Designing a minibinder against Exodeoxyribonuclease III

The target is Exodeoxyribonuclease III: MRILSWNVNGLRSALSKGLMDLVRKTSYDVLMFQEVKTNQIPIDFLAIPYKVFLNASRRKGYSGTLTLSNTEPISVKYGIGNEEFDSEGRVISLEFSSLYVINVYFPNSGEELKRLEYKIRFNHEFQKFVTSLPKPAVICGDFNVAHEEIDIARPKENENHAGFTSQEREWFHQFLLSGFVDTYRLFVKEGGHYTWWSYRFHARERNVGWRIDYCLVSEELKSRVRKADILTDLTGSDHAPVTLDIEV

The starting minibinder is: MARKDRKGRVSLASRIRSLAESFRQELEFGREDGEEPAYTPEQVLEVLRIIIAQFARDYGPEAVAEDLREL

A model of the two together, with the target as the first chain:
């Protein structure tokens, strides 16, 4: 199973920058998009050989997730089963014979950390949801946190900034220790590889970035992981896609 | 002659049902807040022609006939 995850920072914007060419020319089995900012499936996605799943935010033009699958799922779940955290279209879970494949868009802690408490509560409820599932999981998406100093270009300058607070990093670390594997770190041990760059100050050209997009797998799936990558050269968003090849 | 493997793949029947449900939802909810439907019936019919043709190219005409009997 070949999987792509991408925070597209507006699905219509990404489409105008060549997203459909990527979808048509690649052989991914599941594509997971975050921050789609739409409540309607673009007609472009109805004519491709994928089933389309949209979880729209109740707030128009905000958040939202979309998953494409060329493999028929047994079931689909939108959200995590918590009304407080299911209004922003952040989670789509597809059930397959041996595993779940989960698209997630974690909240951003916001300017001056105004949403930090909300994000941490979301994180704990998401963890409860995933650990209650009867099958192992692949979890891909935008986690809005850089795990360790190796995952961010300017760690000292960003201490206690949204995405690099001690609370966010501690939750992510404990989530991995609870039974999940950061698949990228199975293959790449060195720093300097990121998934997001500010549009300001030529940050992408200078590689002043953050690794905040991940594909995680349940520990029991670790031996089935064949490849994990960041597609740094794809520029249709301020995020780069992350990919996972896994035997299922 | 080289056809794609169908094992576990989304069937034509499943894609047609998903297309029909998407269009039904647009007709029922497109009036809310004065919004226009995202698709016209003509666009939906054209998409239907495209997905049938793609399925026939990928899996052959016998697979099309088989999946259409499930609708």

All structures and outcomes described here are computed predictions, not measurements, and real binding may differ.

What happens when the starting binder takes both Arg9Asn and Asp33Glu? This variant underperforms in silico and is set aside. Arg9, in a binder loop, forms a salt bridge with target Asp29 and both hydrogen bonds to and rests against target Asn70, while Asp33 in the binder's first helix only grazes target Lys60. The variant has no reliable predicted position on the target. A short, neutral asparagine cannot keep the salt bridge, which may explain the decline, although either substitution could contribute.

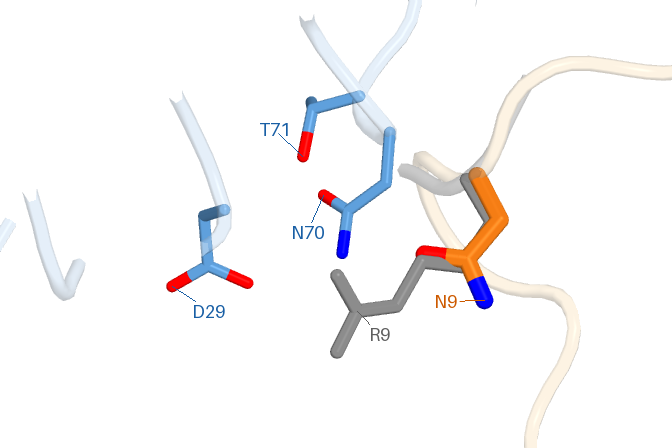
Arg9Asn is shown with the old side chain in gray, the new one in orange, and target Asp29, Asn70 and Thr71 in blue. Here and below, any dashes link polar atoms that lie close in one sampled model; only those that persist from model to model count as bonds in the text.

How does the binder fare with Tyr39Lys? It is predicted to bind far worse. Tyr39, in the loop between the binder's first two helices, hydrogen bonds to the backbone of target Ile41 and lies against target Ile43 and Leu46. With lysine, the binder cannot be placed with confidence. A flexible, charged side chain is probably a poor substitute for an aromatic ring on this hydrophobic patch.

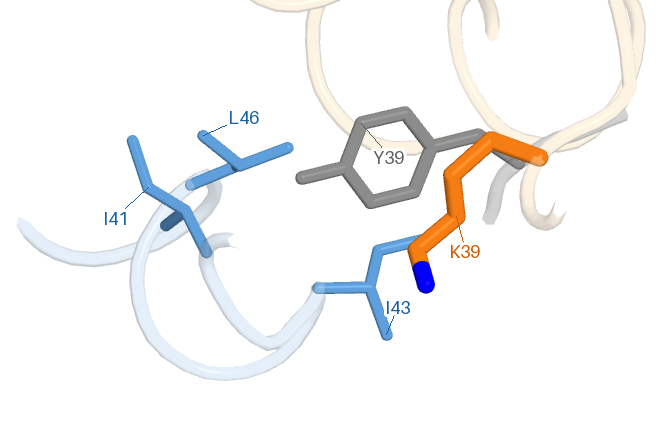
Tyr39Lys is overlaid on the earlier design's pose, beside target Ile41, Ile43 and Leu46.

What about Tyr39Leu at the same position? This substitution is predicted to diminish binding, though less severely than lysine, and again no dependable arrangement emerges. Leucine matches the greasy character of target Ile43 and Leu46, but it has neither a broad ring nor a hydroxyl to offer the backbone of Ile41. Hydrophobicity alone seems insufficient, and the binder keeps Tyr39.

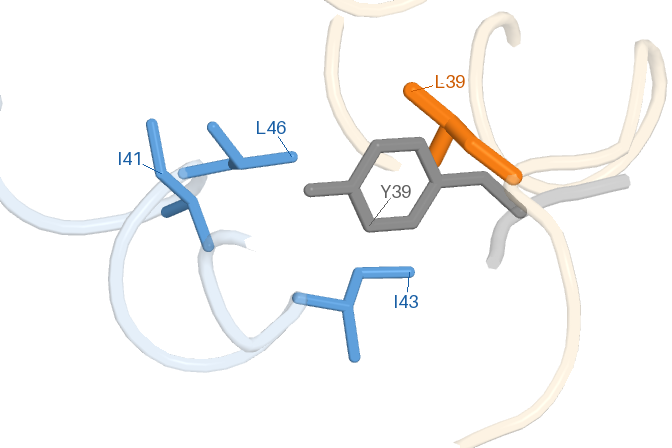
Tyr39Leu appears with target Ile41, Ile43 and Leu46.

What does Ala65Ile do in the binder's third helix? Predicted binding stays about the same. Neither alanine nor isoleucine makes lasting contact with the target, so the extra hydrophobic bulk presumably has no partner there. Ala65 remains.

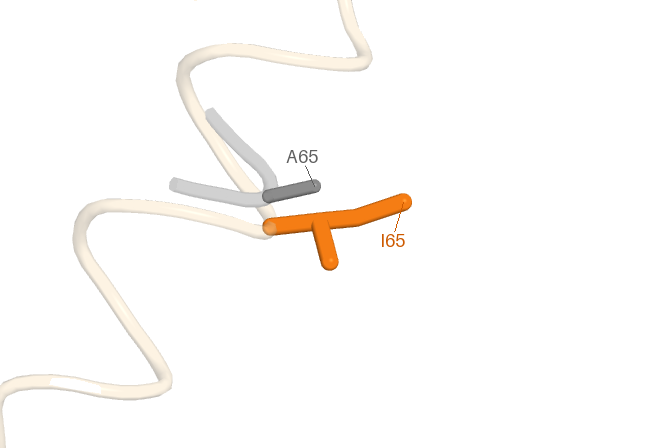
Ala65Ile is shown with no target residue near enough to draw.

How does the binder respond to Val10Phe? The variant underperforms by a wide margin in silico. Binder Val10 sits in a loop, nestled against target Lys51, Asn70 and Thr71, and its backbone hydrogen bonds to that of Asn70. Phenylalanine leaves the binder's placement uncertain. The ring may be too large for a spot where the two backbones must approach closely, and valine is retained.

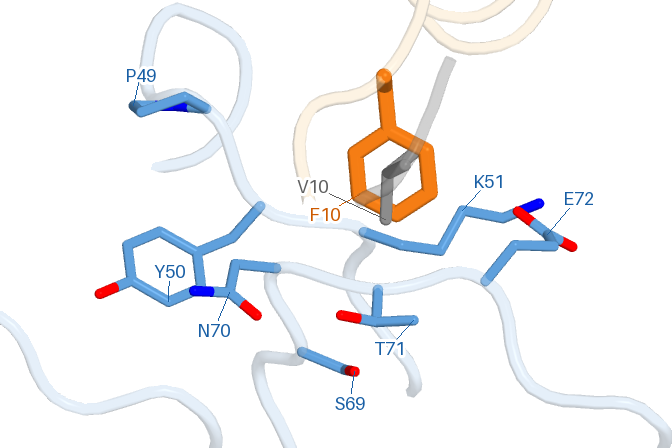
Val10Phe is drawn among target residues including Lys51, Asn70, Thr71 and Glu72.

What follows from pairing Arg15Tyr with Ala38Gln? The pair is predicted to diminish binding and is dropped. Arg15 in the binder's first helix hydrogen bonds to the backbone of target Ile48 and leans on Pro49, while the binder's loop residue Ala38 touches target Gln40. The variant yields no trustworthy model of the complex. Tyrosine may miss the backbone that arginine reaches, or glutamine may crowd Gln40, but these effects cannot be separated.

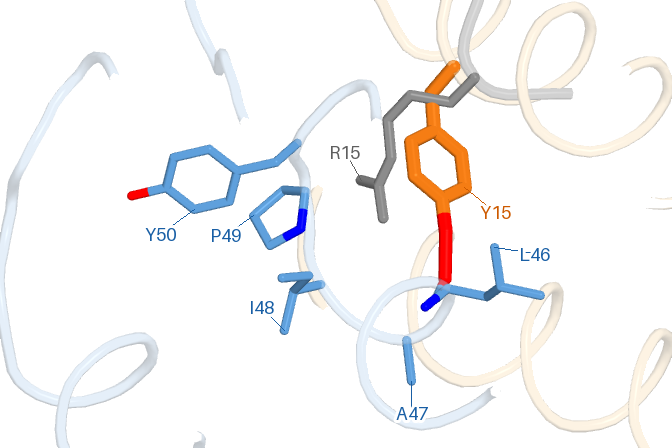
Arg15Tyr is shown beside the target stretch from Leu46 to Tyr50.

And if the only substitution is Arg9Lys? The variant performs about as well as the starting design in silico. Lysine preserves the salt bridge to target Asp29, along with the hydrogen bond and packing at target Asn70. Taken with the earlier asparagine variant, this suggests that a long, positive side chain suits the position. With no gain from the swap, Arg9 stays.

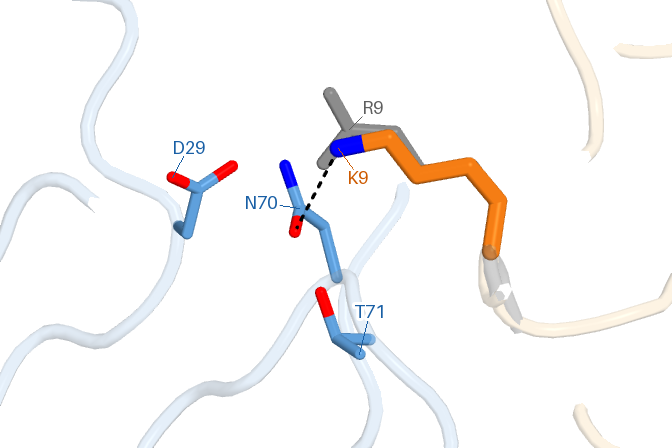
Arg9Lys appears with target Asp29, Asn70 and Thr71.

What is the effect of Glu26Ser in the binder's first helix? It is predicted to boost binding, and this variant becomes the working design. Glutamate hydrogen bonds to target Gln40 and presses against it, whereas serine keeps a hydrogen bond without the packing. The backbone of binder Ala38 also gains a hydrogen bond to Gln40. The smaller, uncharged residue may give that glutamine room to settle against the binder's loop.

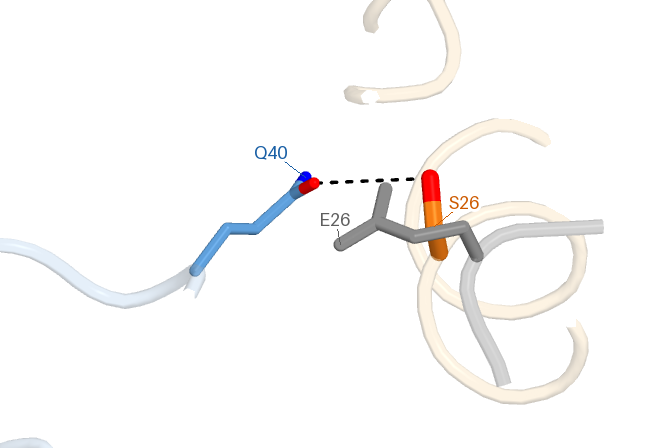
Glu26Ser is shown next to target Gln40.

How does adding Ser18Thr affect the working design? The result outperforms it in silico, so Thr18 is carried forward with Ser26. Serine at this first-helix position only brushes target Lys51, while threonine lightly touches target Leu46 and Val52 as well. Elsewhere, binder Gln43 loses its contact with target Ile43. The added methyl group may fill a little space beside hydrophobic residues, though such faint contacts make that explanation tentative.

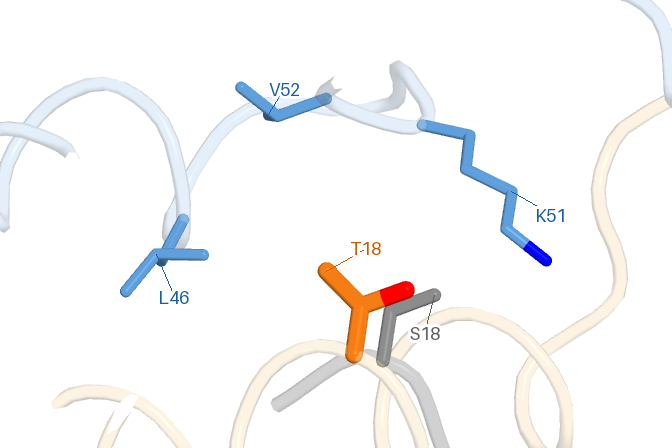
Ser18Thr is drawn with target Leu46, Lys51 and Val52.

What comes of combining Ser26Gln and Ile51Trp? The variant is predicted to bind far worse, and neither substitution is kept. In the working design, Ser26 hydrogen bonds to target Gln40, and Ile51 in the second helix rests on target Ala47. With both enlarged, the binder has no clear position on the target. Glutamine might take back the room that serine made, and tryptophan might be too bulky against the target's helix, but the blame cannot be assigned to either alone.

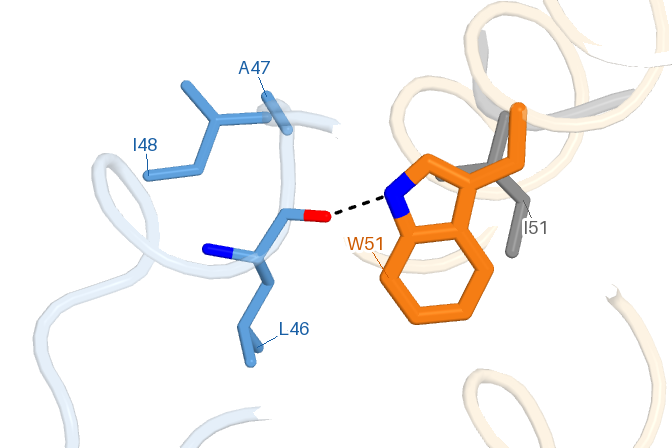
Ile51Trp appears beside target Leu46, Ala47 and Ile48.

Where do Ser14Asn and Gln54Ile together lead? They are predicted to diminish binding sharply and are discarded. Ser14 in the binder's first helix hydrogen bonds to target Lys51 and Glu72, and Gln54 in its second helix lies against target Pro49 at this stage. The variant's docking is too uncertain to interpret. Asparagine is polar too, but its longer reach may spoil serine's hydrogen bond geometry. Branched isoleucine could equally fit poorly beside the proline.

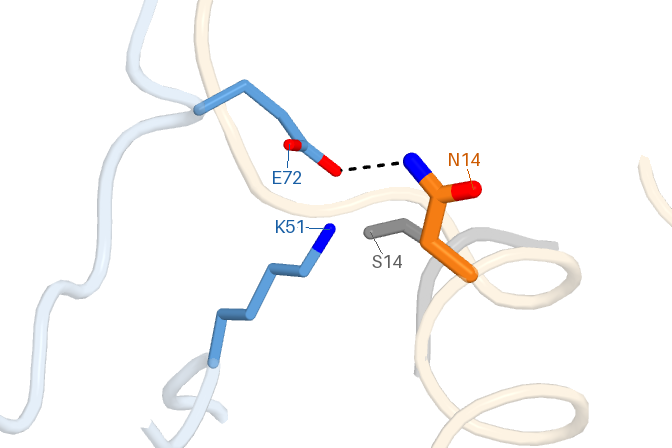
Ser14Asn is shown with target Lys51 and Glu72.

What do Gly30Ala and Glu32Leu do in the binder's first helix? This variant is predicted to bind better, and both substitutions join the working design. Neither position has a persistent target contact before or after, and binder Ser26 loses its hydrogen bond to target Gln40, so the contacts do not explain the gain. Alanine favors a helix more than glycine does, which makes a steadier helix one possibility, but neither substitution is tested alone.

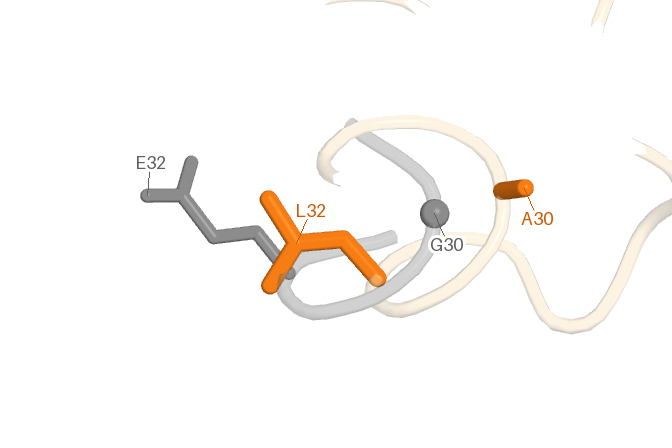
Gly30Ala and Glu32Leu are shown with no target residue close enough to include.

How does Gln25Arg, on the same helix, compare? It leaves predicted binding essentially unchanged. Neither glutamine nor arginine engages the target consistently, so the new positive charge apparently finds nothing to pair with across the interface. The working design keeps Gln25.

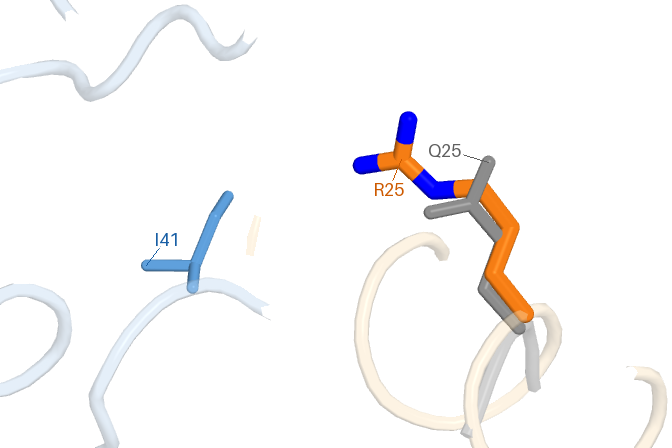
Gln25Arg is drawn near target Ile41.

What happens with Ile51Phe? The variant underperforms the working design in silico. Binder Ile51 contacts target Ala47, and phenylalanine reaches target Leu46 as well, so a simple loss of contact is not the cause. Together with the earlier tryptophan-containing variant, this hints that an aromatic ring fits the site less well than a smaller aliphatic side chain. Isoleucine stays.

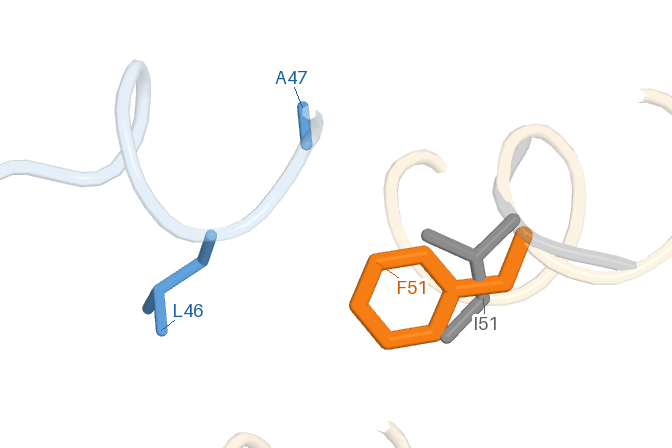
Ile51Phe appears with target Leu46 and Ala47.

How does the working design take Thr18Tyr? The substitution is predicted to diminish binding greatly. Where threonine only skims the surface, tyrosine packs against target Ile41, Leu46 and Val52 and hydrogen bonds to the Val52 backbone. However, binder Phe29 loses its contact with target Asn39, and binder Gln54 trades packing against target Pro49 for a hydrogen bond to the backbone of target Ala47. The large ring may win its local contacts by shifting the rest of the interface. Thr18 is retained.

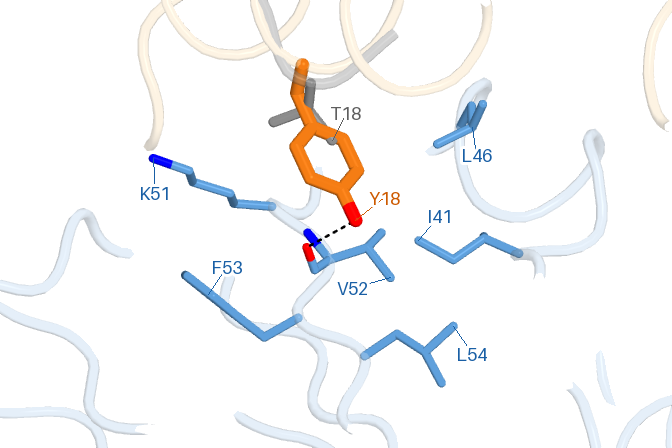
Thr18Tyr is shown among target residues including Ile41, Leu46, Lys51 and Val52.

What results from Ser22Leu with Asp67Ala? The variant underperforms heavily in silico and is not adopted. Ser22 in the binder's first helix grazes target Ile41 and Leu46, whereas leucine packs against Leu46, and binder Tyr39 gains packing with target Ile41. Position 67 in the binder's third helix has no stable target contact either way. Meanwhile, binder Arg9 loses its salt bridge to target Asp29 and its hydrogen bond to Asn70, and binder Gln54 leaves target Pro49. Leucine may tilt the binder away from these partners, though a contribution from Asp67Ala cannot be excluded.

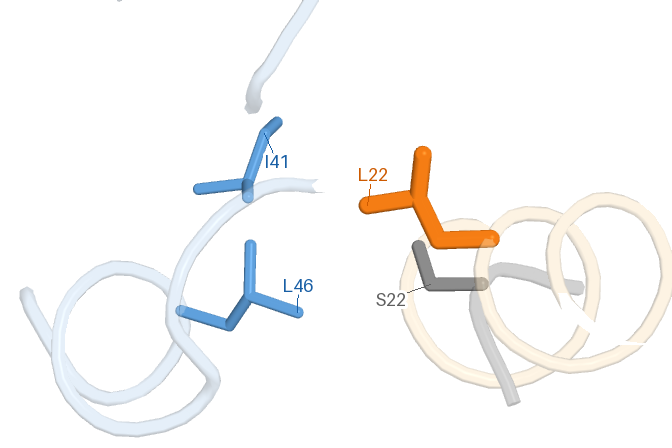
Ser22Leu is drawn beside target Ile41 and Leu46.

What about Arg15Val together with Thr18Met? This binder is predicted to bind far worse and cannot be reliably positioned on the target. Valine's side chain cannot replace arginine's hydrogen bond to the backbone of target Ile48, and methionine may crowd the space that threonine occupies near target Leu46, Lys51 and Val52. Both readings agree with earlier variants at these positions, but this pair does not distinguish them. Neither substitution is kept.

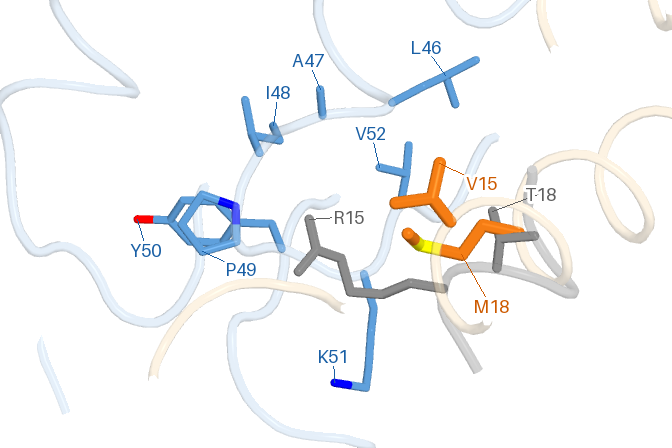
Arg15Val and Thr18Met are shown along the target stretch from Leu46 to Val52.

The best design overall carries Ser18Thr, Glu26Ser, Gly30Ala and Glu32Leu, and it is predicted to bind far better than the start, with a confidently modelled interface. Its sequence is: MARKDRKGRVSLASRIRTLAESFRQSLEFARLDGEEPAYTPEQVLEVLRIIIAQFARDYGPEAVAEDLREL

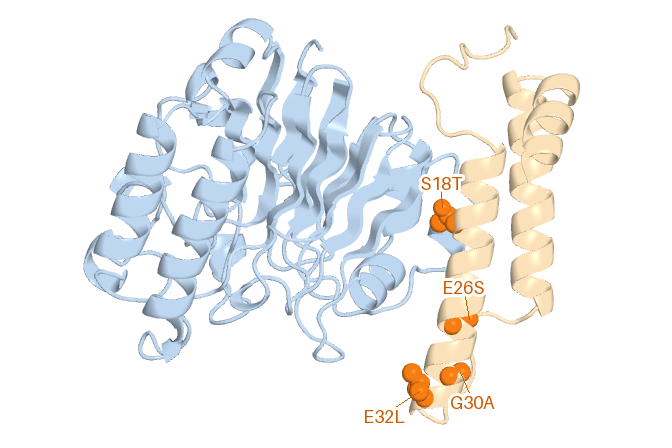
The final complex shows the target in pale blue and the binder in pale orange, with side chains that differ from the start as orange spheres.

The predictions favor a binder that covers the target's hydrophobic Ile43, Leu46 and Ala47, here using binder Leu19, Tyr39, Val47 and Ile51. Position 39 does best with tyrosine, which combines ring packing with a hydrogen bond to the backbone of target Ile41, while position 51 prefers isoleucine to phenylalanine. In the binder's early loop, Gly8 and a compact Val10 pair with the backbones of target Glu72 and Asn70, and either arginine or lysine at position 9 meets target Asp29. Binder Ser14 hydrogen bonds to target Lys51 and Glu72, and binder Arg15 to the backbone of target Ile48. Both look worth preserving, although they are changed only in paired substitutions. The final model also places binder Phe29 on target Asn39 and Gln40, binder Ala38 on Gln40 and binder Gln54 on target Pro49, with a salt bridge from binder Asp33 to target Lys60.

Along the binder's first helix, the predictions favor small polar residues, threonine at 18 and serine at 26, plus Ala30 and Leu32 together outside the contact surface. They disfavor lysine or leucine at 39 and aromatic bulk at 10, 18 and 51. Above all, they caution against enlarging a side chain just to gain local contacts, since the fit of the whole interface appears to matter more.